User: The target is a YpoC-like domain-containing protein from Bacillus, and the binder is a small helical protein.
Target sequence: MNLSKPWLEEDKYIPQLLQEWKSLEIEIKTLFANRQNDAVLLPMKQGIDLLIRFVFWSNKLPVVKLEEADIDGLLIKPVNFMERIQFLMLRPNLYPSFRQLTELFSEQEKQYSKYLAIEETKRKK
Starting binder sequence: SEELEKKIEKLIKELEKLAEEALEAIKKTKNKKKAKRLFWAFREIARKLNELKNPSPEQLEEVEELDEENLDYFIEQYYEALREIIEE

The predicted pose of the binder on its target:
Amino acid sequence: MNLSKPWLEEDKYIPQLLQEWKSLEIEIKTLFANRQNDAVLLPMKQGIDLLIRFVFWSNKLPVVKLEEADIDGLLIKPVNFMERIQFLMLRPNLYPSFRQLTELFSEQEKQYSKYLAIEETKRKK
Amino acid sequence: SEELEKKIEKLIKELEKLAEEALEAIKKTKNKKKAKRLFWAFREIARKLNELKNPSPEQLEEVEELDEENLDYFIEQYYEALREIIEE
Repeated sequence: MNLSKPWLEEDKYIPQLLQEWKSLEIEIKTLFANRQNDAVLLPMKQGIDLLIRFVFWSNKLPVVKLEEADIDGLLIKPVNFMERIQFLMLRPNLYPSFRQLTELFSEQEKQYSKYLAIEETKRKK
Repeated sequence: SEELEKKIEKLIKELEKLAEEALEAIKKTKNKKKAKRLFWAFREIARKLNELKNPSPEQLEEVEELDEENLDYFIEQYYEALREIIEE
């Protein structure tokens, strides 16, 4: 039985996660362009799951329910992450929710990249 | 191009109206979590307004591909997102 713990090898699995998001983002854009709000719901929920996974794995943590997690204690997260994810979860199949999801991904990528750069500087000392 | 300018003007006017509604809702609510959600809705409306007023070439192409039905669809998407928060 191979039990993967991606949060302990996040530098390997986060790039794969981001590739999944890029493919999903294109799909969601196409669905909104064709006004398919019902069909966009599942891919939007998948994108939200990917974002949550990205945030937790960036902090080397397994995913837990957001209401059970100490989100304020996470080092690597978007600004006001809980309020912003709650905004997009109210109606995930609306275009402004997709815009928020895209922004959250972009911000998390910047935060994670910043963390990696800081850690590399510490190793060089 | 005259038709494109009318589309952009209509979208700007409707989004400005929604932005004003968001700001008024923020002033009225005493619930801090609701105020934050309204602020993020307002921020998304303001971001779209900035794109329409200072569009990139790609953003101009997106608007040129819109017909009147698509324009109303996107306005309604922003309206529904804001209304959901206001009425919760």
Structures and outcomes here are all computed by a model; nothing has been measured. Take a mutant with E to D at position 44 and I to L at position 85. What happens?

Advisor: In the starting design, binder E44 in helix 2 rests against the target's R99, and I85 in helix 4 sits on the target's F87. Predicted binding is unchanged, so the starting design remains the best design so far. The mutant has no reliably placed interface, so its contacts can't explain the result. Both edits are conservative, though: one keeps the negative charge, the other keeps a greasy side chain.

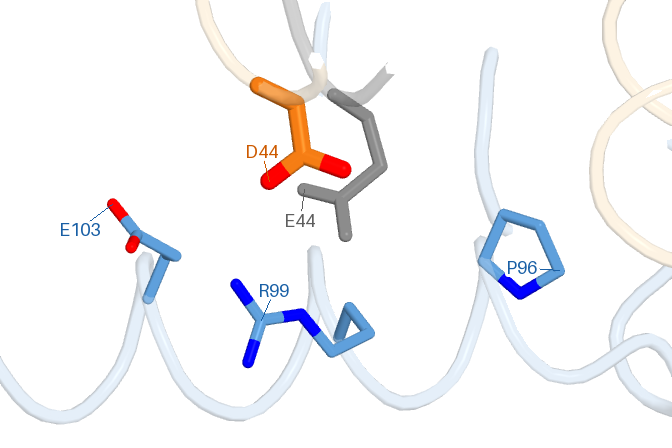
Close-up of E to D at position 44, with the old side chain in gray, the new one in orange and the target's P96, R99 and E103 in blue. Here and below, any dashes link polar atoms that lie close in one sampled model; the text counts only contacts that most of the models share.

User: Next, F to Y at position 74 together with E to A at position 84.

Advisor: Both are in helix 4. F74 lies against the target's Y95, while E84 touches L90 and R91 and forms a salt bridge with R91. The pair is predicted to be very helpful, and both edits are carried forward. Y74 still packs against Y95, and A84 still touches R91, without the salt bridge. In helix 2, W40 gains an H-bond to the target's E83, and E44 gains one to Q100. Tyrosine probably suits this spot because it keeps the aromatic ring and adds a polar group, but the pair doesn't show which edit matters more.

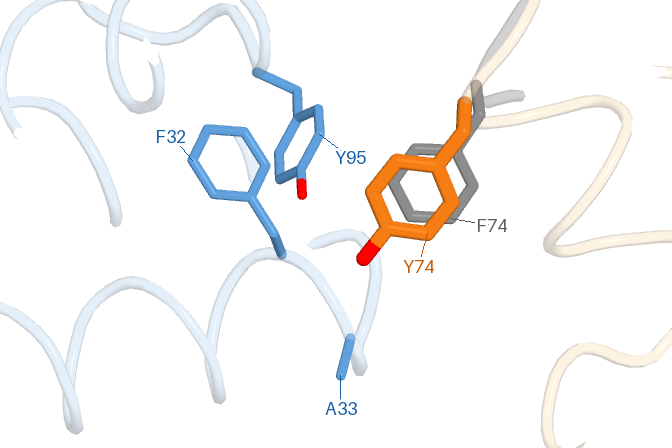
Close-up of F to Y at position 74, with the target's F32, A33 and Y95.

User: On that new background, what about E to P at position 44 and E to D at position 80?

Advisor: E44 now packs on the target's F87 and Q100 and H-bonds to Q100. E80, in helix 4, pairs with R91 and packs on L94. Predicted binding is sharply reduced, and neither edit is kept. P44 touches only E103, and D80 keeps L94 but loses the salt bridge. W40 also loses its H-bond to E83 and its contact with F87, and its backbone H-bonds to Q100 instead. Proline fits poorly inside a helix, which may account for part of the harm.

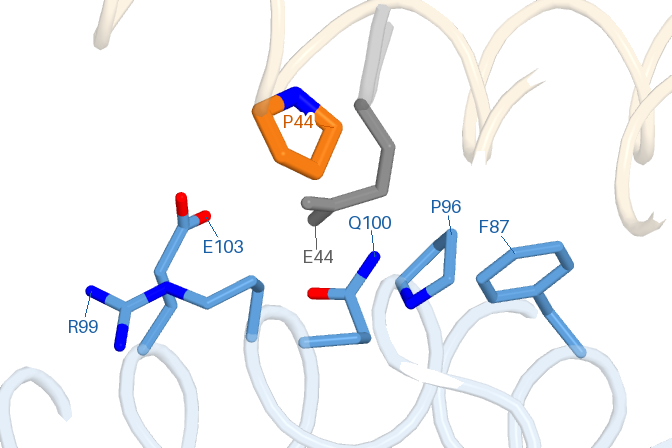
Close-up of E to P at position 44, with the target's F87, P96, R99, Q100 and E103.

User: Try N to L at position 70 and Y to F at position 78.

Advisor: These helix 4 residues both make polar contacts: N70 H-bonds to the target's R35, and Y78 H-bonds to R99 while packing on Y95 and P96. The mutant is predicted to be very harmful, so the best design so far stands. The binder settles in a different pose, where neither L70 nor F78 holds a steady contact with the target. Each edit removes a polar group that had a partner, a likely source of trouble, but the two effects can't be separated here.

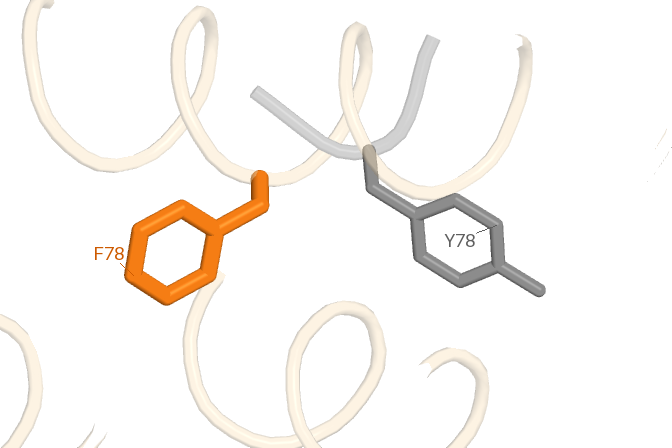
Close-up of Y to F at position 78, with the old binder laid onto the new pose and no target residue close enough to be drawn.

User: Suppose E to D at position 44 returns, now with E to Q at position 88.

Advisor: E44 still has its contacts with the target's F87 and Q100, while E88, in a loop near the binder's end, only grazes L90. This time predicted binding falls a long way, and the edits are dropped. D44 keeps the H-bond to Q100 but loses F87, and its charge sits close to the target's E103. Q88 has no steady contact. Elsewhere, W40 loses both E83 and F87, and R47 loses an H-bond to the backbone of R99. Aspartate's shorter side chain probably reaches less of this surface.

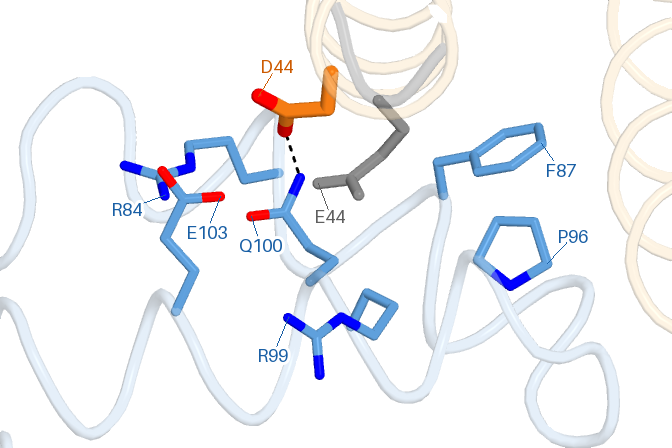
Close-up of E to D at position 44, with the target's R84, F87, P96, R99, Q100 and E103.

User: And R to S at position 47 with E to L at position 80?

Advisor: R47, in helix 2, has mixed surroundings: it pairs with the target's E103 and H-bonds to the backbone of R99, yet its positive charge lies close to R99's own. E80 again pairs with R91 and packs on L94. The mutant is predicted to be helpful, and both edits join the best design so far. S47 H-bonds to R99 and E103, and L80 stays on L94. E44 now forms a salt bridge with R99, though it also sits near the like-charged E103, and N70 loses its H-bond to R35. Removing the positive charge at position 47 may leave R99 freer to pair with E44.

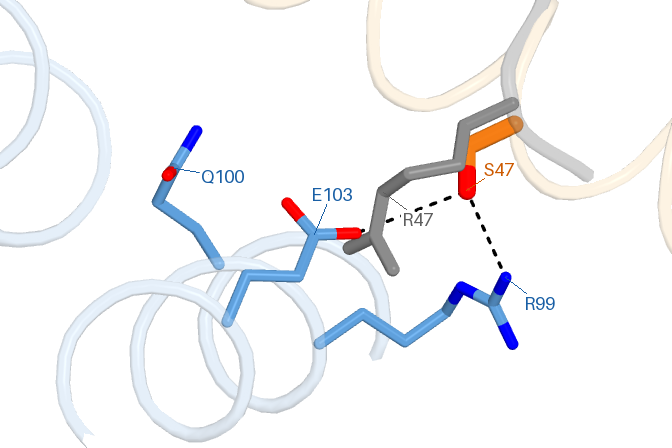
Close-up of R to S at position 47, with the target's R99, Q100 and E103.

User: Now Q to R at position 77 and E to A at position 88.

Advisor: Q77, in helix 4, is well connected: it packs on the target's Y95, H-bonds to that residue's backbone and H-bonds to N37. E88 just brushes L90. The pair is predicted to be very harmful and is not kept. No dependable interface is predicted, so no new contacts can be read. Arginine is longer than glutamine and charged, so it may not fit the space Q77 fills.

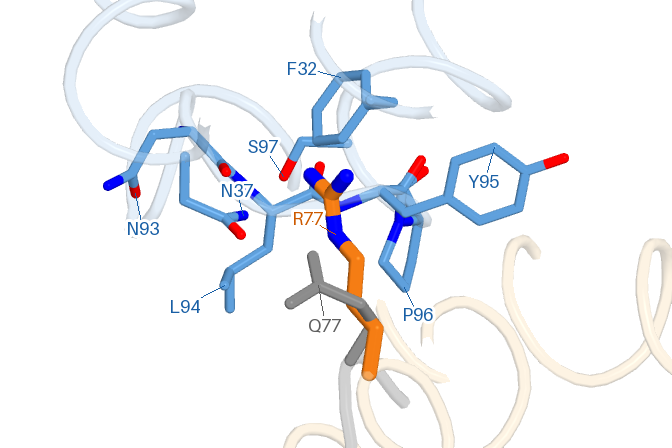
Close-up of Q to R at position 77, laid onto the earlier design's pose, with the target's F32, N37, N93, L94, Y95, P96 and S97.

User: What about K to E at position 48, with Y to F at position 78 again?

Advisor: K48, in helix 2, packs on the target's R99 despite their like charges. Y78 H-bonds to the same R99 and packs on Y95 and P96. Predicted binding is greatly reduced, and the best design so far is unchanged. The model again gives no trustworthy interface. Charge alone would make a glutamate near R99 look attractive, so K48E is not an obvious culprit. Losing the tyrosine's hydroxyl, and with it the H-bond to R99, is a plausible cause.

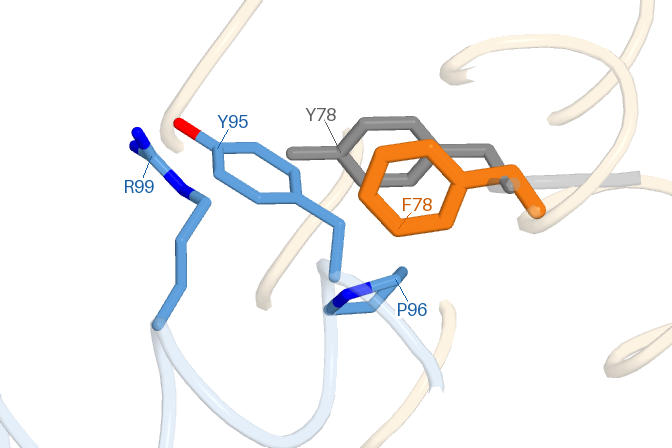
Close-up of Y to F at position 78, laid onto the earlier design's pose, with the target's Y95, P96 and R99.

User: Consider Y to F at position 73 with Q to D at position 77.

Advisor: Y73, in helix 4, packs on the target's R35 and N37 and H-bonds to N37. Q77 H-bonds to N37 and to the backbone of Y95, and packs on Y95. This combination is predicted to be harmful, and it is set aside. F73 keeps R35 but loses N37. D77 retains both H-bonds and touches L94 as well as Y95, while W40 loses its H-bond to E83. The lost polar contacts may contribute, but so much survives at position 77 that the contacts explain the drop only in part.

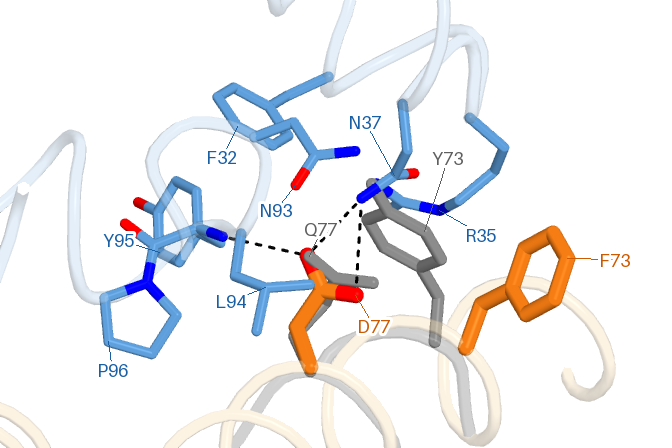
Close-up of Q to D at position 77 and Y to F at position 73, with the target's F32, R35, N37, N93, L94, Y95 and P96.

User: How does Y to L at position 74 do, alongside L to F at position 80?

Advisor: Y74 packs on the target's Y95, and L80 on its L94. The swap is predicted to be harmless, with no gain to carry forward. L74 still covers Y95, F80 still covers L94, and N70 regains an H-bond to R35. Both new side chains are greasy, which probably suits these neighbors well enough to hold binding level.

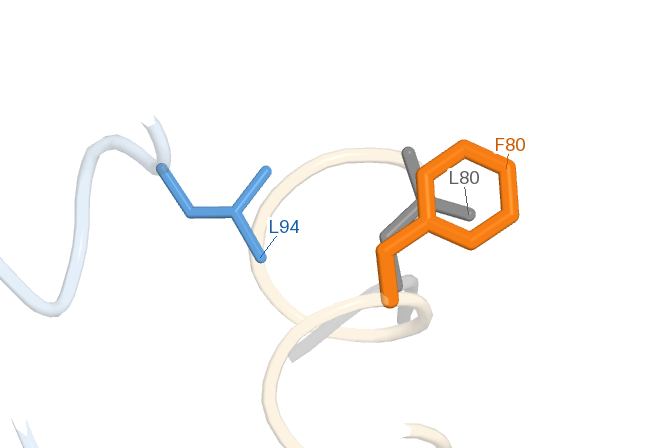
Close-up of L to F at position 80, with the target's L94.

User: Then E to L at position 69 and Y to Q at position 74.

Advisor: E69, at the start of helix 4, forms a salt bridge with the target's R35. Y74 packs on Y95. Predicted binding is heavily reduced, and both edits are discarded. L69 and Q74 both touch Y95, but the pairing with R35 is gone. New salt bridges form, from K48 to E103 and from E61 to K29, while W40 loses its H-bond to E83 and E44 loses F87 and R99. A greasy leucine can't replace a negative charge facing R35, which likely contributes.

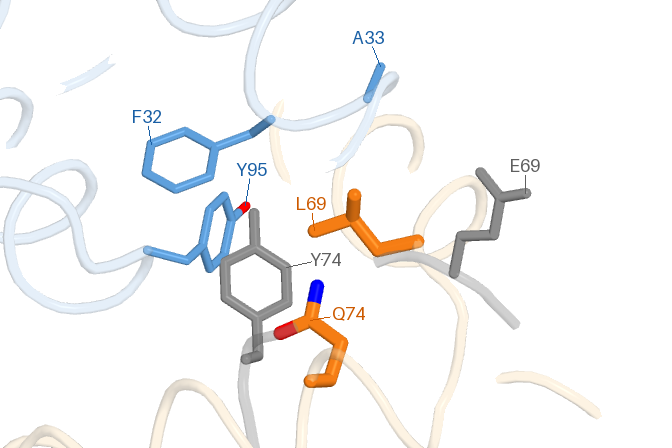
Close-up of E to L at position 69 and Y to Q at position 74, with the old binder laid onto the new pose and the target's F32, A33 and Y95.

User: Next is A to K at position 41 with L to I at position 80.

Advisor: A41, in helix 2, sits against the target's F87, and L80 against L94. The mutant is predicted to be very harmful, leaving the best design so far in place. There is no interface firm enough to interpret. The likelier problem is at position 41, where a long, charged lysine replaces a tiny side chain beside a greasy ring; leucine to isoleucine is a much milder change.

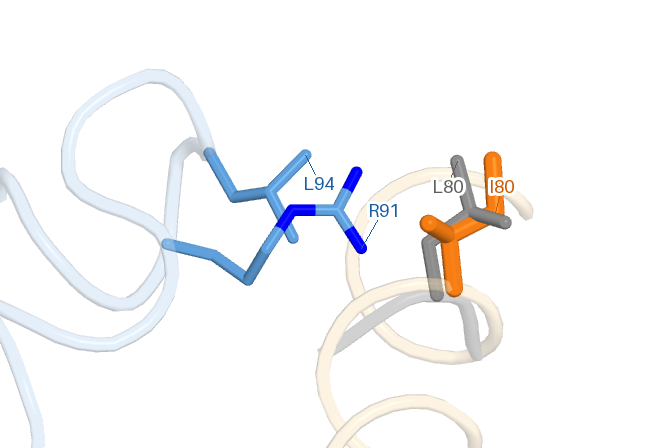
Close-up of L to I at position 80, laid onto the earlier design's pose, with the target's R91 and L94.

User: And Y to E at position 74 with I to M at position 85?

Advisor: Y74 covers the target's Y95, and I85 packs on F87. Predicted binding is reduced, so neither edit stays. E74 has no steady contact, whereas M85 holds F87 and reaches L90. D67 and N70 both gain polar contacts with R35, and E88 touches L90, but W40 loses its H-bond to E83. The charged glutamate probably gives up the favorable packing on Y95, and the gains elsewhere don't make up for it.

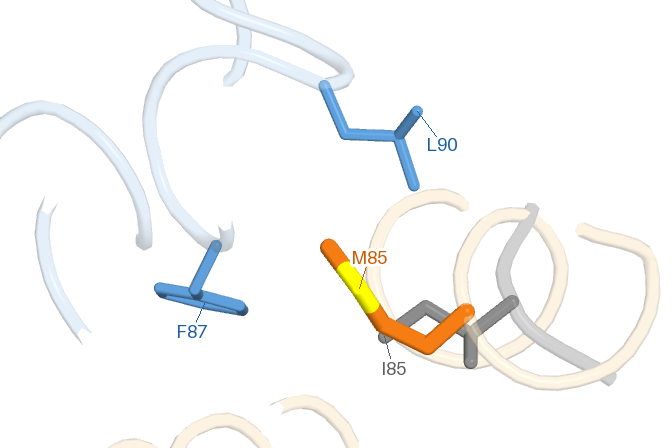
Close-up of I to M at position 85, with the target's F87 and L90.

User: Take E to I at position 62 and, once more, Y to F at position 78.

Advisor: E62, in helix 3, makes a salt bridge with the target's K29. Y78 has its H-bond to R99 and its packing on Y95 and P96. The pair is predicted to be very harmful and goes no further. Again the model offers no clear interface. Isoleucine can't pair with K29, and phenylalanine can't H-bond to R99, so either loss could matter. Y78F has now failed with three different partners, which makes it suspect without proving it the cause.

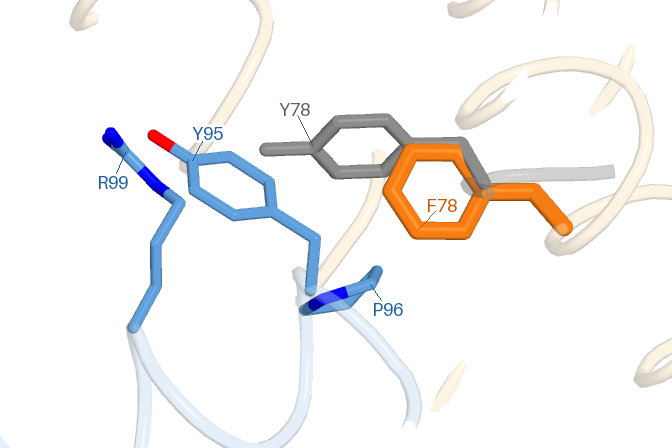
Close-up of Y to F at position 78, laid onto the earlier design's pose, with the target's Y95, P96 and R99.

User: What do W to Y at position 40 and S to L at position 47 do together?

Advisor: W40, in helix 2, spreads over the target's N80, E83, R84 and F87 and H-bonds to E83. S47 H-bonds to R99 and E103. Predicted binding is unchanged, and the best design so far keeps its W40 and S47. Y40 H-bonds to N80 and touches R84 but leaves E83 and F87, while L47 only skims R99 and E103. K36 loses its salt bridge with E83. The binder's R37 now contacts E83 and Q86, which may offset the losses.

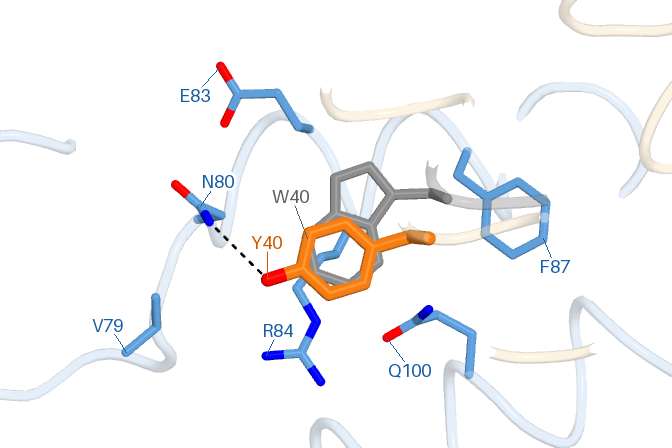
Close-up of W to Y at position 40, with the target's V79, N80, E83, R84, F87 and Q100.

User: Let's see E to D at position 44 with L to K at position 80.

Advisor: In this background E44 does a lot: it packs on the target's F87, R99 and Q100, pairs with R99 and H-bonds to Q100, despite the nearby charge of E103. L80 packs on L94. The mutant is predicted to be very harmful, and the edits are rejected. Its interface is too uncertain to read. The shorter aspartate may not span all of E44's contacts, but L80K came with it, so the blame stays shared.

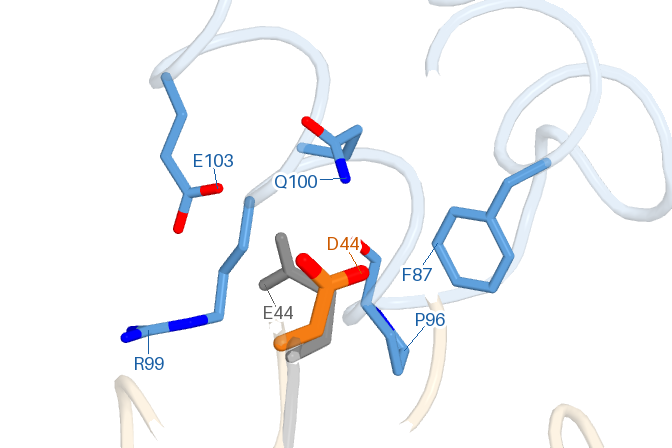
Close-up of E to D at position 44, laid onto the earlier design's pose, with the target's F87, P96, R99, Q100 and E103.

User: What about two helix 1 edits, I to E at position 12 and A to K at position 22?

Advisor: Neither I12 nor A22 has a steady contact with the target. Even so, predicted binding drops severely, and the best design so far is kept. E12 and K22 don't touch the target either, but the interface shifts: W40 loses N80, E83 and F87, while R37 contacts E83 and Q86, and I45 packs on F87. The new charges may disturb the binder's own packing, though the contacts alone can't show that.

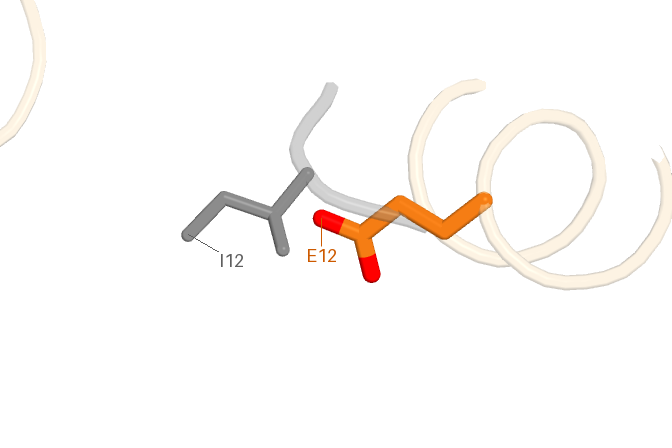
Close-up of I to E at position 12, with the old binder laid onto the new pose and no target residue close enough to be drawn.

User: Now N to T at position 70 and Y to F at position 73.

Advisor: N70 currently only skims the target's R35. Y73 packs on R35 and N37 and H-bonds to N37. The pair is predicted to be helpful, and both edits are carried forward. T70 H-bonds to R35 and packs on it. F73 gives up the H-bond but touches F32 as well as R35 and N37. Nearby, D67 pairs with R35, and Y74 packs on F32 and H-bonds to the backbone of A33. Phenylalanine's greasy ring probably suits F32, though the two edits' shares remain unknown.

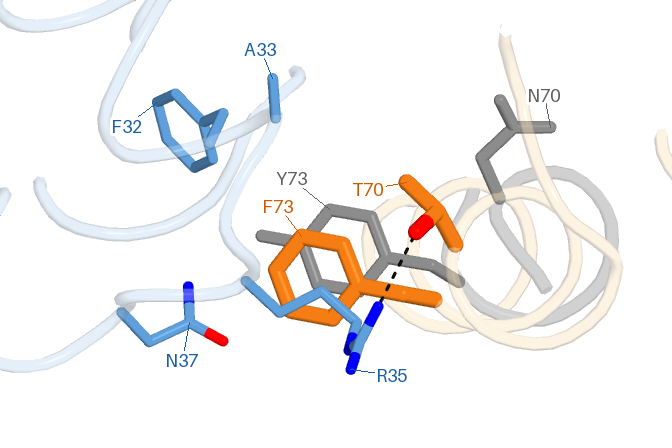
Close-up of Y to F at position 73 and N to T at position 70, with the target's F32, A33, R35 and N37.

User: And E to Q at position 44 with L to R at position 80?

Advisor: E44 packs on the target's F87, P96, R99 and Q100, pairs with R99 and H-bonds to Q100, with E103's like charge close by. L80 packs on L94. The mutant is predicted to be harmless, but it brings no improvement to keep. Q44 holds the same four packing contacts and H-bonds to E103, as S47 now does too. R80 stays on L94 and adds an H-bond to N37. Glutamine matches glutamate's length, so losing the attraction to R99 may be balanced by losing the repulsion from E103.

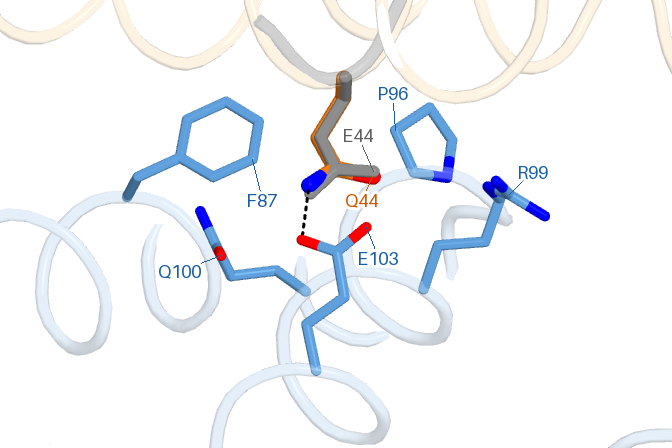
Close-up of E to Q at position 44, with the target's F87, P96, R99, Q100 and E103.

User: Which design is the overall best, and what does this target want from a binder?

Advisor: The overall best is the mutant that added N70T and Y73F to F74Y, E84A, R47S and E80L. Its predicted binding is far better than the starting design's.
Final binder sequence: SEELEKKIEKLIKELEKLAEEALEAIKKTKNKKKAKRLFWAFREIASKLNELKNPSPEQLEEVEELDEETLDFYIEQYYLALRAIIEE

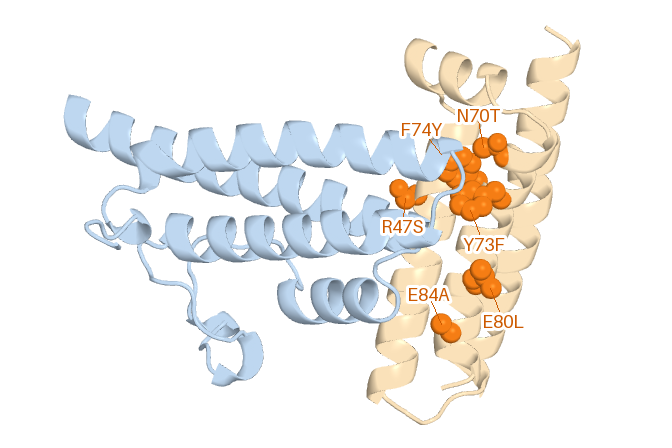
The whole final complex, with the target in pale blue, the binder in pale orange and the side chains that differ from the start as orange spheres.

The predictions favor a binder that lays helices 2 and 4 across the target, with greasy and aromatic contacts ringed by matched polar ones.

In helix 2, they favor a broad aromatic at position 40, where tyrosine also held up, and a small residue at 41 beside the target's F87. Position 44 seems to want glutamate's length: glutamine was harmless, while aspartate was harmless once and very harmful twice, always alongside another edit. At 47, a small polar serine fits a helpful pair, and leucine was tolerated.

In helix 4, E69 and T70 suit the positive R35, and F73 suits F32. Position 74 favors tyrosine or another greasy side chain over Y95; the mutants with glutamine or glutamate there did worse. Q77 and Y78 are best left alone: every mutant that changed either one lost predicted binding, though never as a single edit. Position 80 is forgiving, since leucine, phenylalanine and even arginine can rest on L94. I85 covers F87, and leucine there was harmless.

What to avoid, on these predictions, is proline within helix 2, lysine at 41, and new charges in helix 1, even away from the target. Because the edits always came in pairs, these remain leanings, and testing each edit alone would sharpen them.